Mutations in a minibinder against a Peribacillus FCD domain-containing protein

The target was an FCD domain-containing protein from Peribacillus, possibly a single domain of it.

Target sequence: MQCEGITEEEFKKLEWATDKLQQAINSNDRIAASRANIEFHRLLYSYSRNTFLQKTTDSLWLSFRISFLSARNEDVTMVDKSWYEERNNEHLQVIHAIRDKDAEKAIKVNSIHIQKTMIIT

Starting binder sequence: GDDDDDEEAEAEEEEAEEEAEIAELRPLYKKLLRSGNRDRKDIVSLLKRRHTVIIKRIIRDLKRAQ

Co-folded model of the target and the binder:
């Protein structure tokens, strides 16, 4: 099995996903914000180099999101800028912790991030 | 060659631990899909554990590349 660490190009893709999310926040574009958030997580999953983890985690996230949105108000068109900026700052903290090889910090920040994302409504 | 054998054995052990974690998660995922009565708390817990395994794997690979 080939062991490939996450590359600088791959780090840049994660960072670009955070830039896209910030751009969506600035434009008050909820759909673009949702897509940029999903992109960050899907990239992260793919960088695990494990197709099963990638596919099952992606599927679980999509299943929850679809069920969650169906149970909530569909007409939410306004982006809560403060909330999304906090979530995006957590994305950046995870990236930085991974660069530092600090698994404890990356896991801690990400766990809080998942908890807050799933409570939004 | 002794040094190369030690590094290869350590890498195999880490890979086996990661595969064991993944195998543990697979039946929990299948159980959640079959239940029909999903609890948000269970979904959040499963996503946290999935991300933990993913992050650990990314960092282990990064450390091995040094």
């Amino acid at each position: 099995m080939q062991c490939e660490g996450i590359t600088e190009e791959e780090f840049k893709k994660l960072e670009w996903a955070t830039d896209k999310l910030q751009q969506a926040i600035n434009s008050n574009d909820r759909i673009a914000a949702s897509r940029a958030n999903i992109e960050f997580h899907r990239l992260l999953y793919s960088y695990s180099r494990n197709t099963f983890l990638q596919k099952t985690t992606d599927s679980l996230w999509l299943s929850f999101r679809i069920s969650f949105l169906s149970a909530r108000n569909e007409d939410v068109t306004m982006v809560d800028k403060s909330w999304y900026e906090e979530r995006n700052n957590e994305h950046l903290q995870v990236i930085h912790a991974i660069r530092d090889k600090d698994a404890e910090k990356a896991i801690k920040v990400n766990s809080i991030h998942i908890q807050k994302t799933m409570i939004i409504t | 060659g002794d040094d190369d054998d030690d590094e290869e054995a350590e890498a195999e052990e880490e890979e086996a631990e990661e595969e064991a974690e993944i195998a543990e998660l697979r039946p929990l995922y299948k159980k959640l899909l079959r239940s029909g009565n999903r609890d948000r708390k269970d979904i959040v817990s499963l996503l946290k554990r999935r991300h933990t395994v993913i992050i650990k794997r990314i960092i282990r690979d990064l450390k091995r590349a040094q």

All structures and binding effects described here were predicted by computation, and none was measured.

1. Our calculations indicated that R50->A, in the binder's second helix, favored complex formation with the target. The arginine had hydrogen-bonded to target T56 and leaned against target T57, whereas alanine kept only the T57 contact. The bond may not have repaid the cost of confining a long, charged side chain, although the contacts alone did not explain the gain. This variant became the template, the design on which further mutations were made.

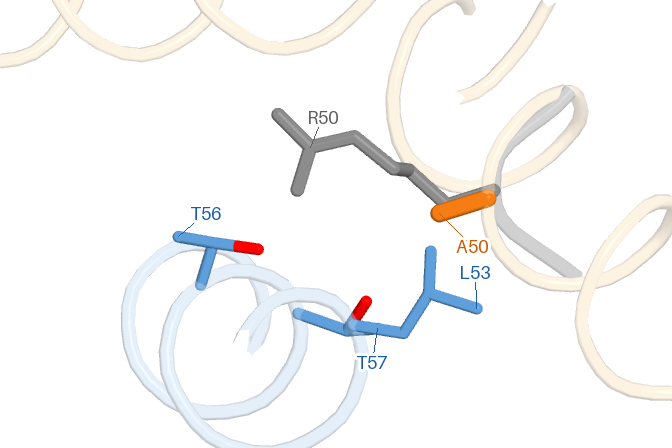
R50->A beside target L53, T56 and T57, with the old side chain gray, the new one orange and target residues blue. Throughout, dashed lines are the polar contacts of just the one model drawn; the text goes by what most predictions agree on, which may be fewer bonds.

2. Upon H51->T at the neighboring position, the modelled complex formed more readily. Histidine had hydrogen-bonded to target H41 and Y45. Threonine bonded instead to target N110, while preserving contact with target Y45 and I114. Nearby, binder L47 reached target T57, binder A50 left it, and binder I54 lost target L44. A compact side chain offering both a hydroxyl and a methyl group probably suited this partly polar site better than a ring. The variant, carrying A50 and T51, became the template.

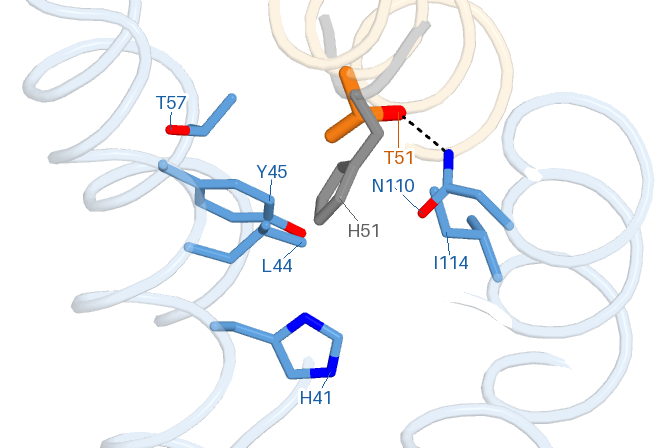
H51->T among target H41, L44, Y45, T57, N110 and I114.

3. According to the structural model, I58->V, farther along the second helix, left binding essentially unaffected. Valine retained the isoleucine's contacts with target I6 and Y47 and also met target I98. This nonpolar patch apparently accepted either branched side chain, and the template kept I58.

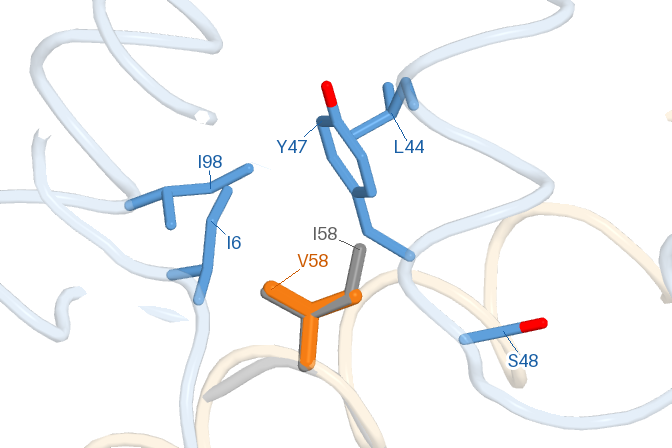
I58->V with target I6, L44, Y47, S48 and I98.

4. Calculations indicated that A65->S, near the binder's C-terminus, was neutral toward complex formation. Alanine had only grazed target loop residues E4 and G5, and serine merely brushed G5. The added hydroxyl seemed to find no partner at this edge of the interface, and the mutation was not retained.

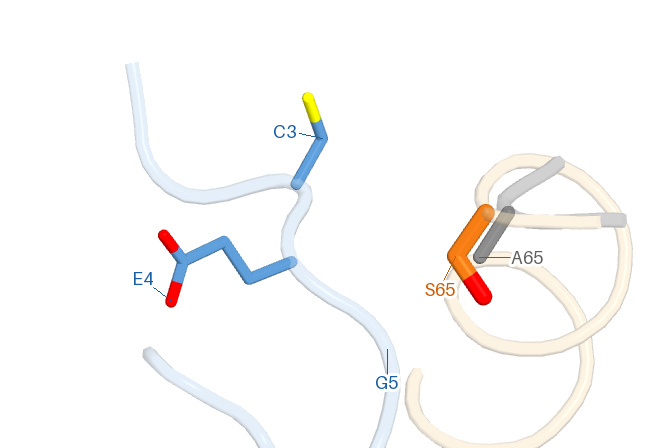
A65->S near target C3, E4 and G5.

5. Upon L25->R, in the binder's first helix, the complex was predicted to form less readily. Leucine had rested against target F52, but arginine made no lasting contact with the target. Binder Y29 also lost its contacts with target T56 and S59, including a hydrogen bond to the latter. New contacts from binder A23 to target F52 and from binder I58 to target S48 evidently did not compensate. Replacing a nonpolar partner of the aromatic ring with a charge probably unsettled the first helix. L25 stayed.

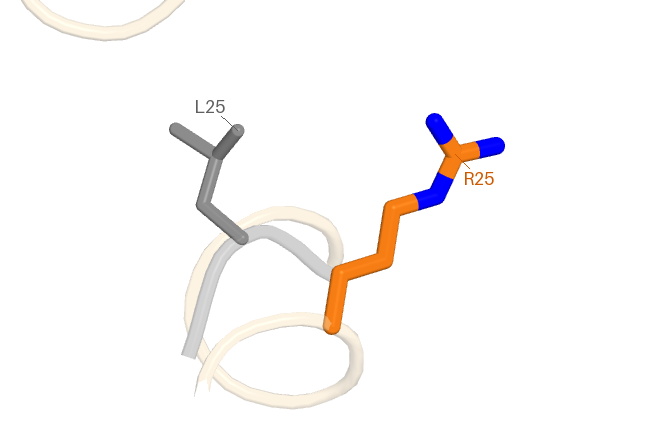
L25->R with the old binder superimposed on the new pose, where no target residue is near enough to be drawn.

6. In the structural model, L25->I left binding about the same. Isoleucine lay against target F52 as leucine had, suggesting that nonpolar character mattered more here than the exact branching. The template was unchanged.

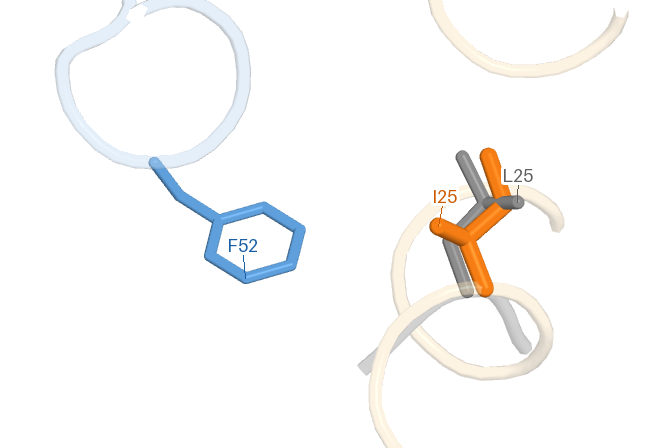
L25->I next to target F52.

7. Our calculations indicated that L62->R, late in the second helix, was neutral toward complex formation. Arginine maintained the leucine's contacts with target I6, I98 and K101, extended to target F11 and R99, and hydrogen-bonded to the backbone of target I98 and R99. Elsewhere, the bond between binder R40 and target T121 disappeared. The arginine's aliphatic stem probably stood in for leucine, with its new bonds offset by the cost of shedding water. The mutation was not adopted.

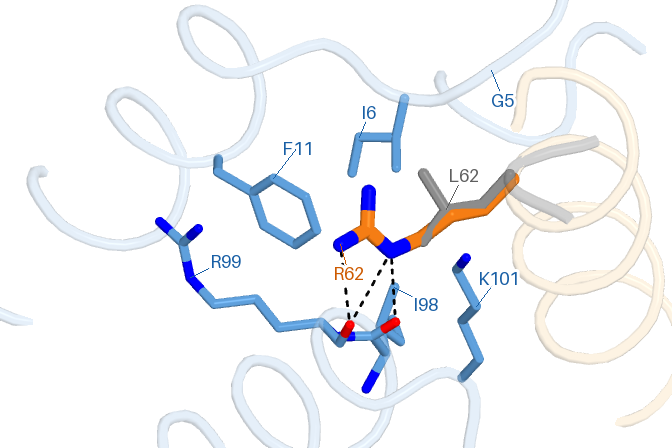
L62->R among target G5, I6, F11, I98, R99 and K101.

8. Upon K48->L, in the middle of the second helix, the modelled complex formed about as readily. Leucine covered target S111 and I114, as lysine had, but could not reproduce its hydrogen bond to target Q115. Binder I58 additionally touched target I98. The bond to Q115 appeared dispensable, though the template kept K48.

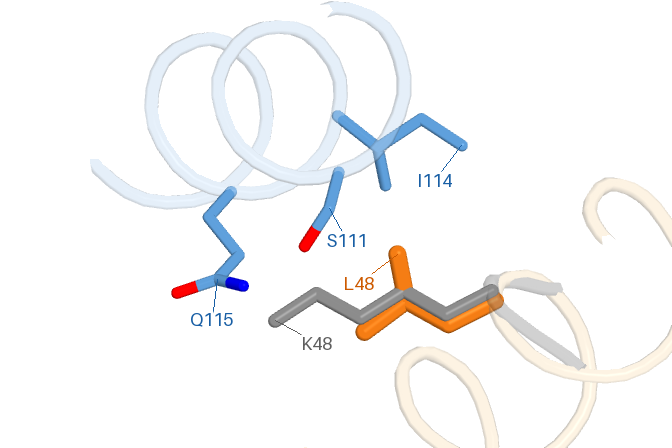
K48->L facing target S111, I114 and Q115.

9. According to the model, I54->V, also in the second helix, had no clear effect on binding. Isoleucine had nestled among target Y45, S48, L53 and T57, and the shorter valine reached all of these except T57. Binder R40 gained a hydrogen bond to the backbone of target I120. The site seemed tolerant of a small loss of volume, and I54 remained.

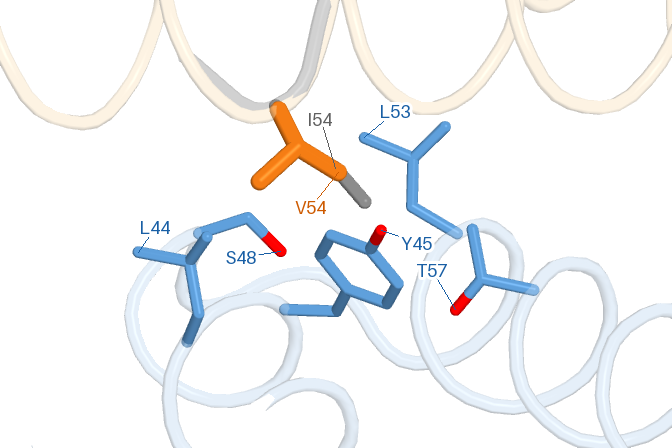
I54->V among target L44, Y45, S48, L53 and T57.

10. The calculations indicated that T51->N disfavored complex formation. Asparagine preserved the hydrogen bond to target N110 and the contact with target I114, but lost target Y45. Binder V44 gained target Q115, while binder L25 parted from target F52 and binder R40 lost its bond to target T121. Bonding to N110 thus seemed insufficient by itself, and the more polar amide was probably a poorer neighbor for the tyrosine ring. T51 was kept.

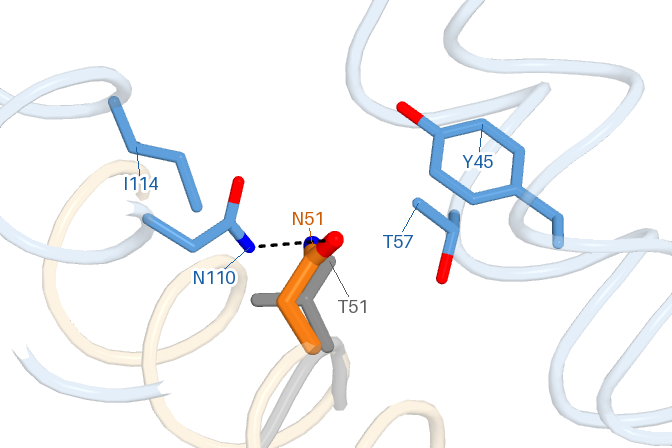
T51->N with target Y45, T57, N110 and I114.

11. Upon R40->E, early in the second helix, the complex was computed to form about as readily. Arginine had touched and hydrogen-bonded to T121, the target's terminal residue, whereas glutamate only skimmed target M118. Tolerance of a charge reversal suggested that this peripheral bond contributed little. The template retained R40.

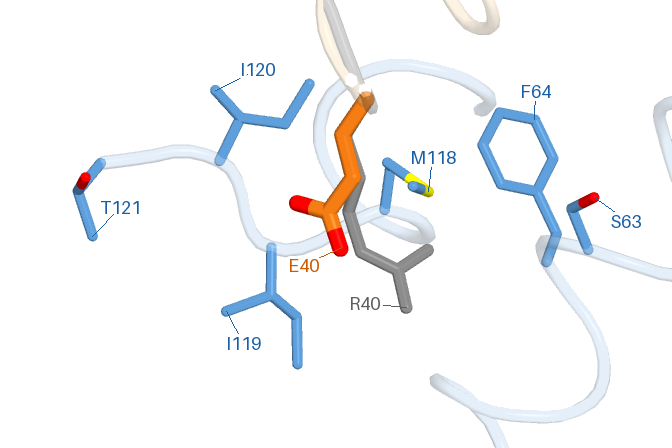
R40->E near target S63, F64, M118, I119, I120 and T121.

12. According to the structural model, I59->V, in the second helix, left binding largely unaffected. Both side chains sat against target I98, K101 and A103, so the smaller one apparently covered this patch adequately. Binder I58 picked up target I98, and the bond from binder R40 to target T121 was lost. The mutation was not carried forward.

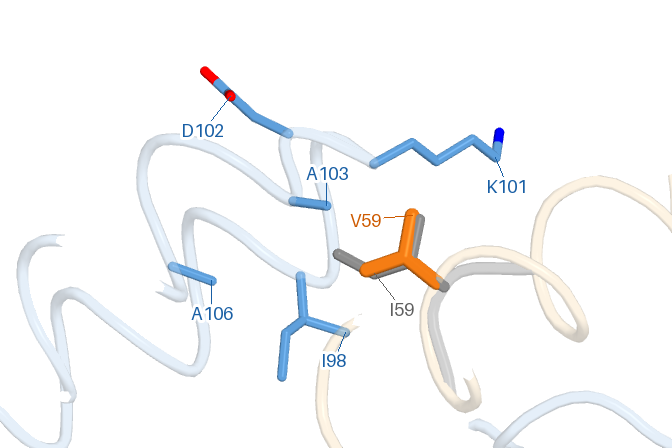
I59->V with target I98, K101, D102, A103 and A106.

13. Our calculations indicated that L46->M, in the same helix, was neutral toward complex formation. Methionine took over the leucine's contact with target L60, as might be expected of a nonpolar residue of similar size. Binder R40 again lost its bond to target T121. L46 stayed in the template.

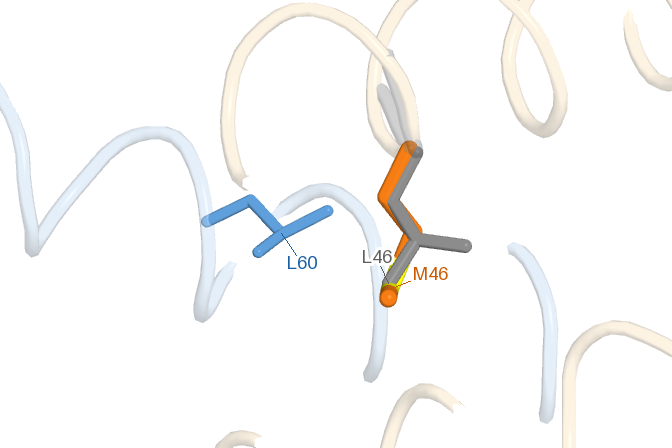
L46->M beside target L60.

14. Upon I54->F, the predicted complex formed less readily. The ring maintained the isoleucine's contacts with target Y45, S48, L53 and T57 and added target Q54, while binder R57 and I58 came against target S48. However, binder L25 lost target F52, and binder R40 lost its bond to target T121. The bulky ring probably shifted the binder's seating, so that more local contact gave a poorer overall fit. It was not adopted.

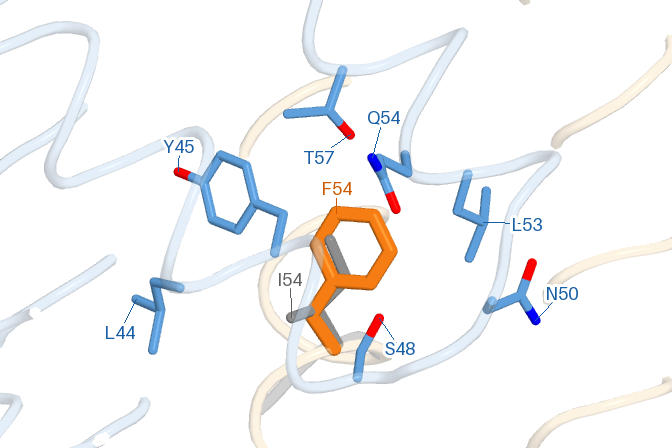
I54->F among target L44, Y45, S48, N50, L53, Q54 and T57.

15. In the model, I54->D left binding about the same. Aspartate stayed in touch with target Y45, S48 and L53, gave up target T57, and hydrogen-bonded to target S48. As with phenylalanine, binder R57 and I58 met target S48 and the R40 bond was lost, but here binder L25 stayed on target F52. The new hydrogen bond may have offset the cost of placing a charge in the interface. Together with the valine result, this suggested that size limited position 54 more than polarity did. The template kept I54.

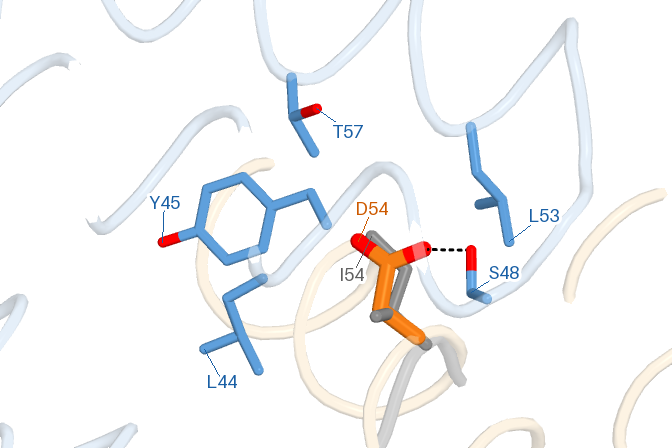
I54->D among target L44, Y45, S48, L53 and T57.

16. Calculations indicated that K48->R was neutral toward complex formation. Arginine conserved the lysine's contact with target I114 and its hydrogen bond to target Q115, and also bonded to target S111. The extra bond brought no evident benefit, perhaps because water could serve the serine equally well. K48 remained.

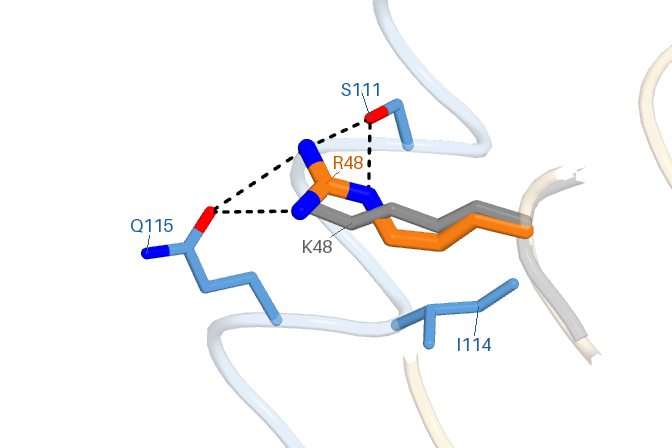
K48->R facing target S111, I114 and Q115.

17. Upon K48->V, the modelled complex formed about as readily. Valine still touched target S111 and I114 but lacked the bond to target Q115. Lysine, leucine, arginine and valine all contacted I114, suggesting that modest hydrocarbon contact sufficed here with or without a charge. The template was unchanged.

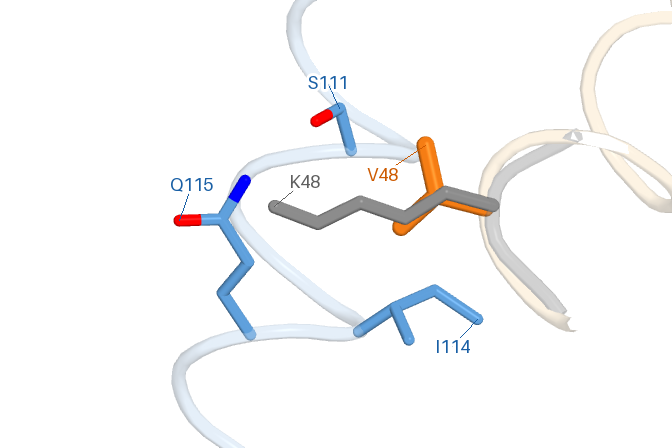
K48->V facing target S111, I114 and Q115.

The best design overall was variant 2, which combined R50->A and H51->T. It was predicted to bind far better than the starting design, and its interface was modelled with confidence.

Final binder sequence: GDDDDDEEAEAEEEEAEEEAEIAELRPLYKKLLRSGNRDRKDIVSLLKRATTVIIKRIIRDLKRAQ

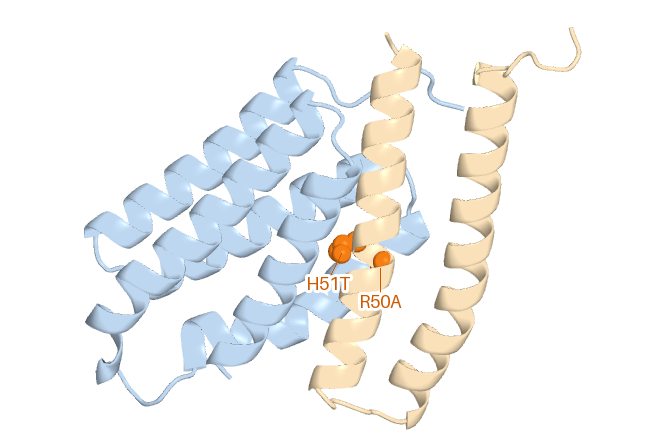
The whole final complex, with the target pale blue, the binder pale orange and the side chains that differ from the start as orange spheres.

For this target, the predictions favored a largely nonpolar face on the binder's second helix. Binder I43, L46 and L47 covered the region around target L60, I54 sat between target Y45 and L53, and I55 met target A106, I107 and N110. Binder I58, I59 and L62 occupied the surface around target I6, Y47 and I98. Of these, I43, L47 and I55 were never varied, so their importance was inferred from contacts alone.

Within that face, the predictions favored alanine over arginine at binder position 50, and threonine at 51, where it could bond to target N110 while touching target Y45 and I114. Position 54 accepted small or medium side chains. On the first helix, position 25 was best served by leucine or isoleucine against target F52, a contact absent from every variant that fared worse than its template. Binder positions 40, 46, 48, 58, 59, 62 and 65 tolerated the substitutions tried, and extra hydrogen bonds at 48 and 62 brought no predicted gain. The predictions argued against arginine at 25, histidine or asparagine at 51, and a bulky ring at 54.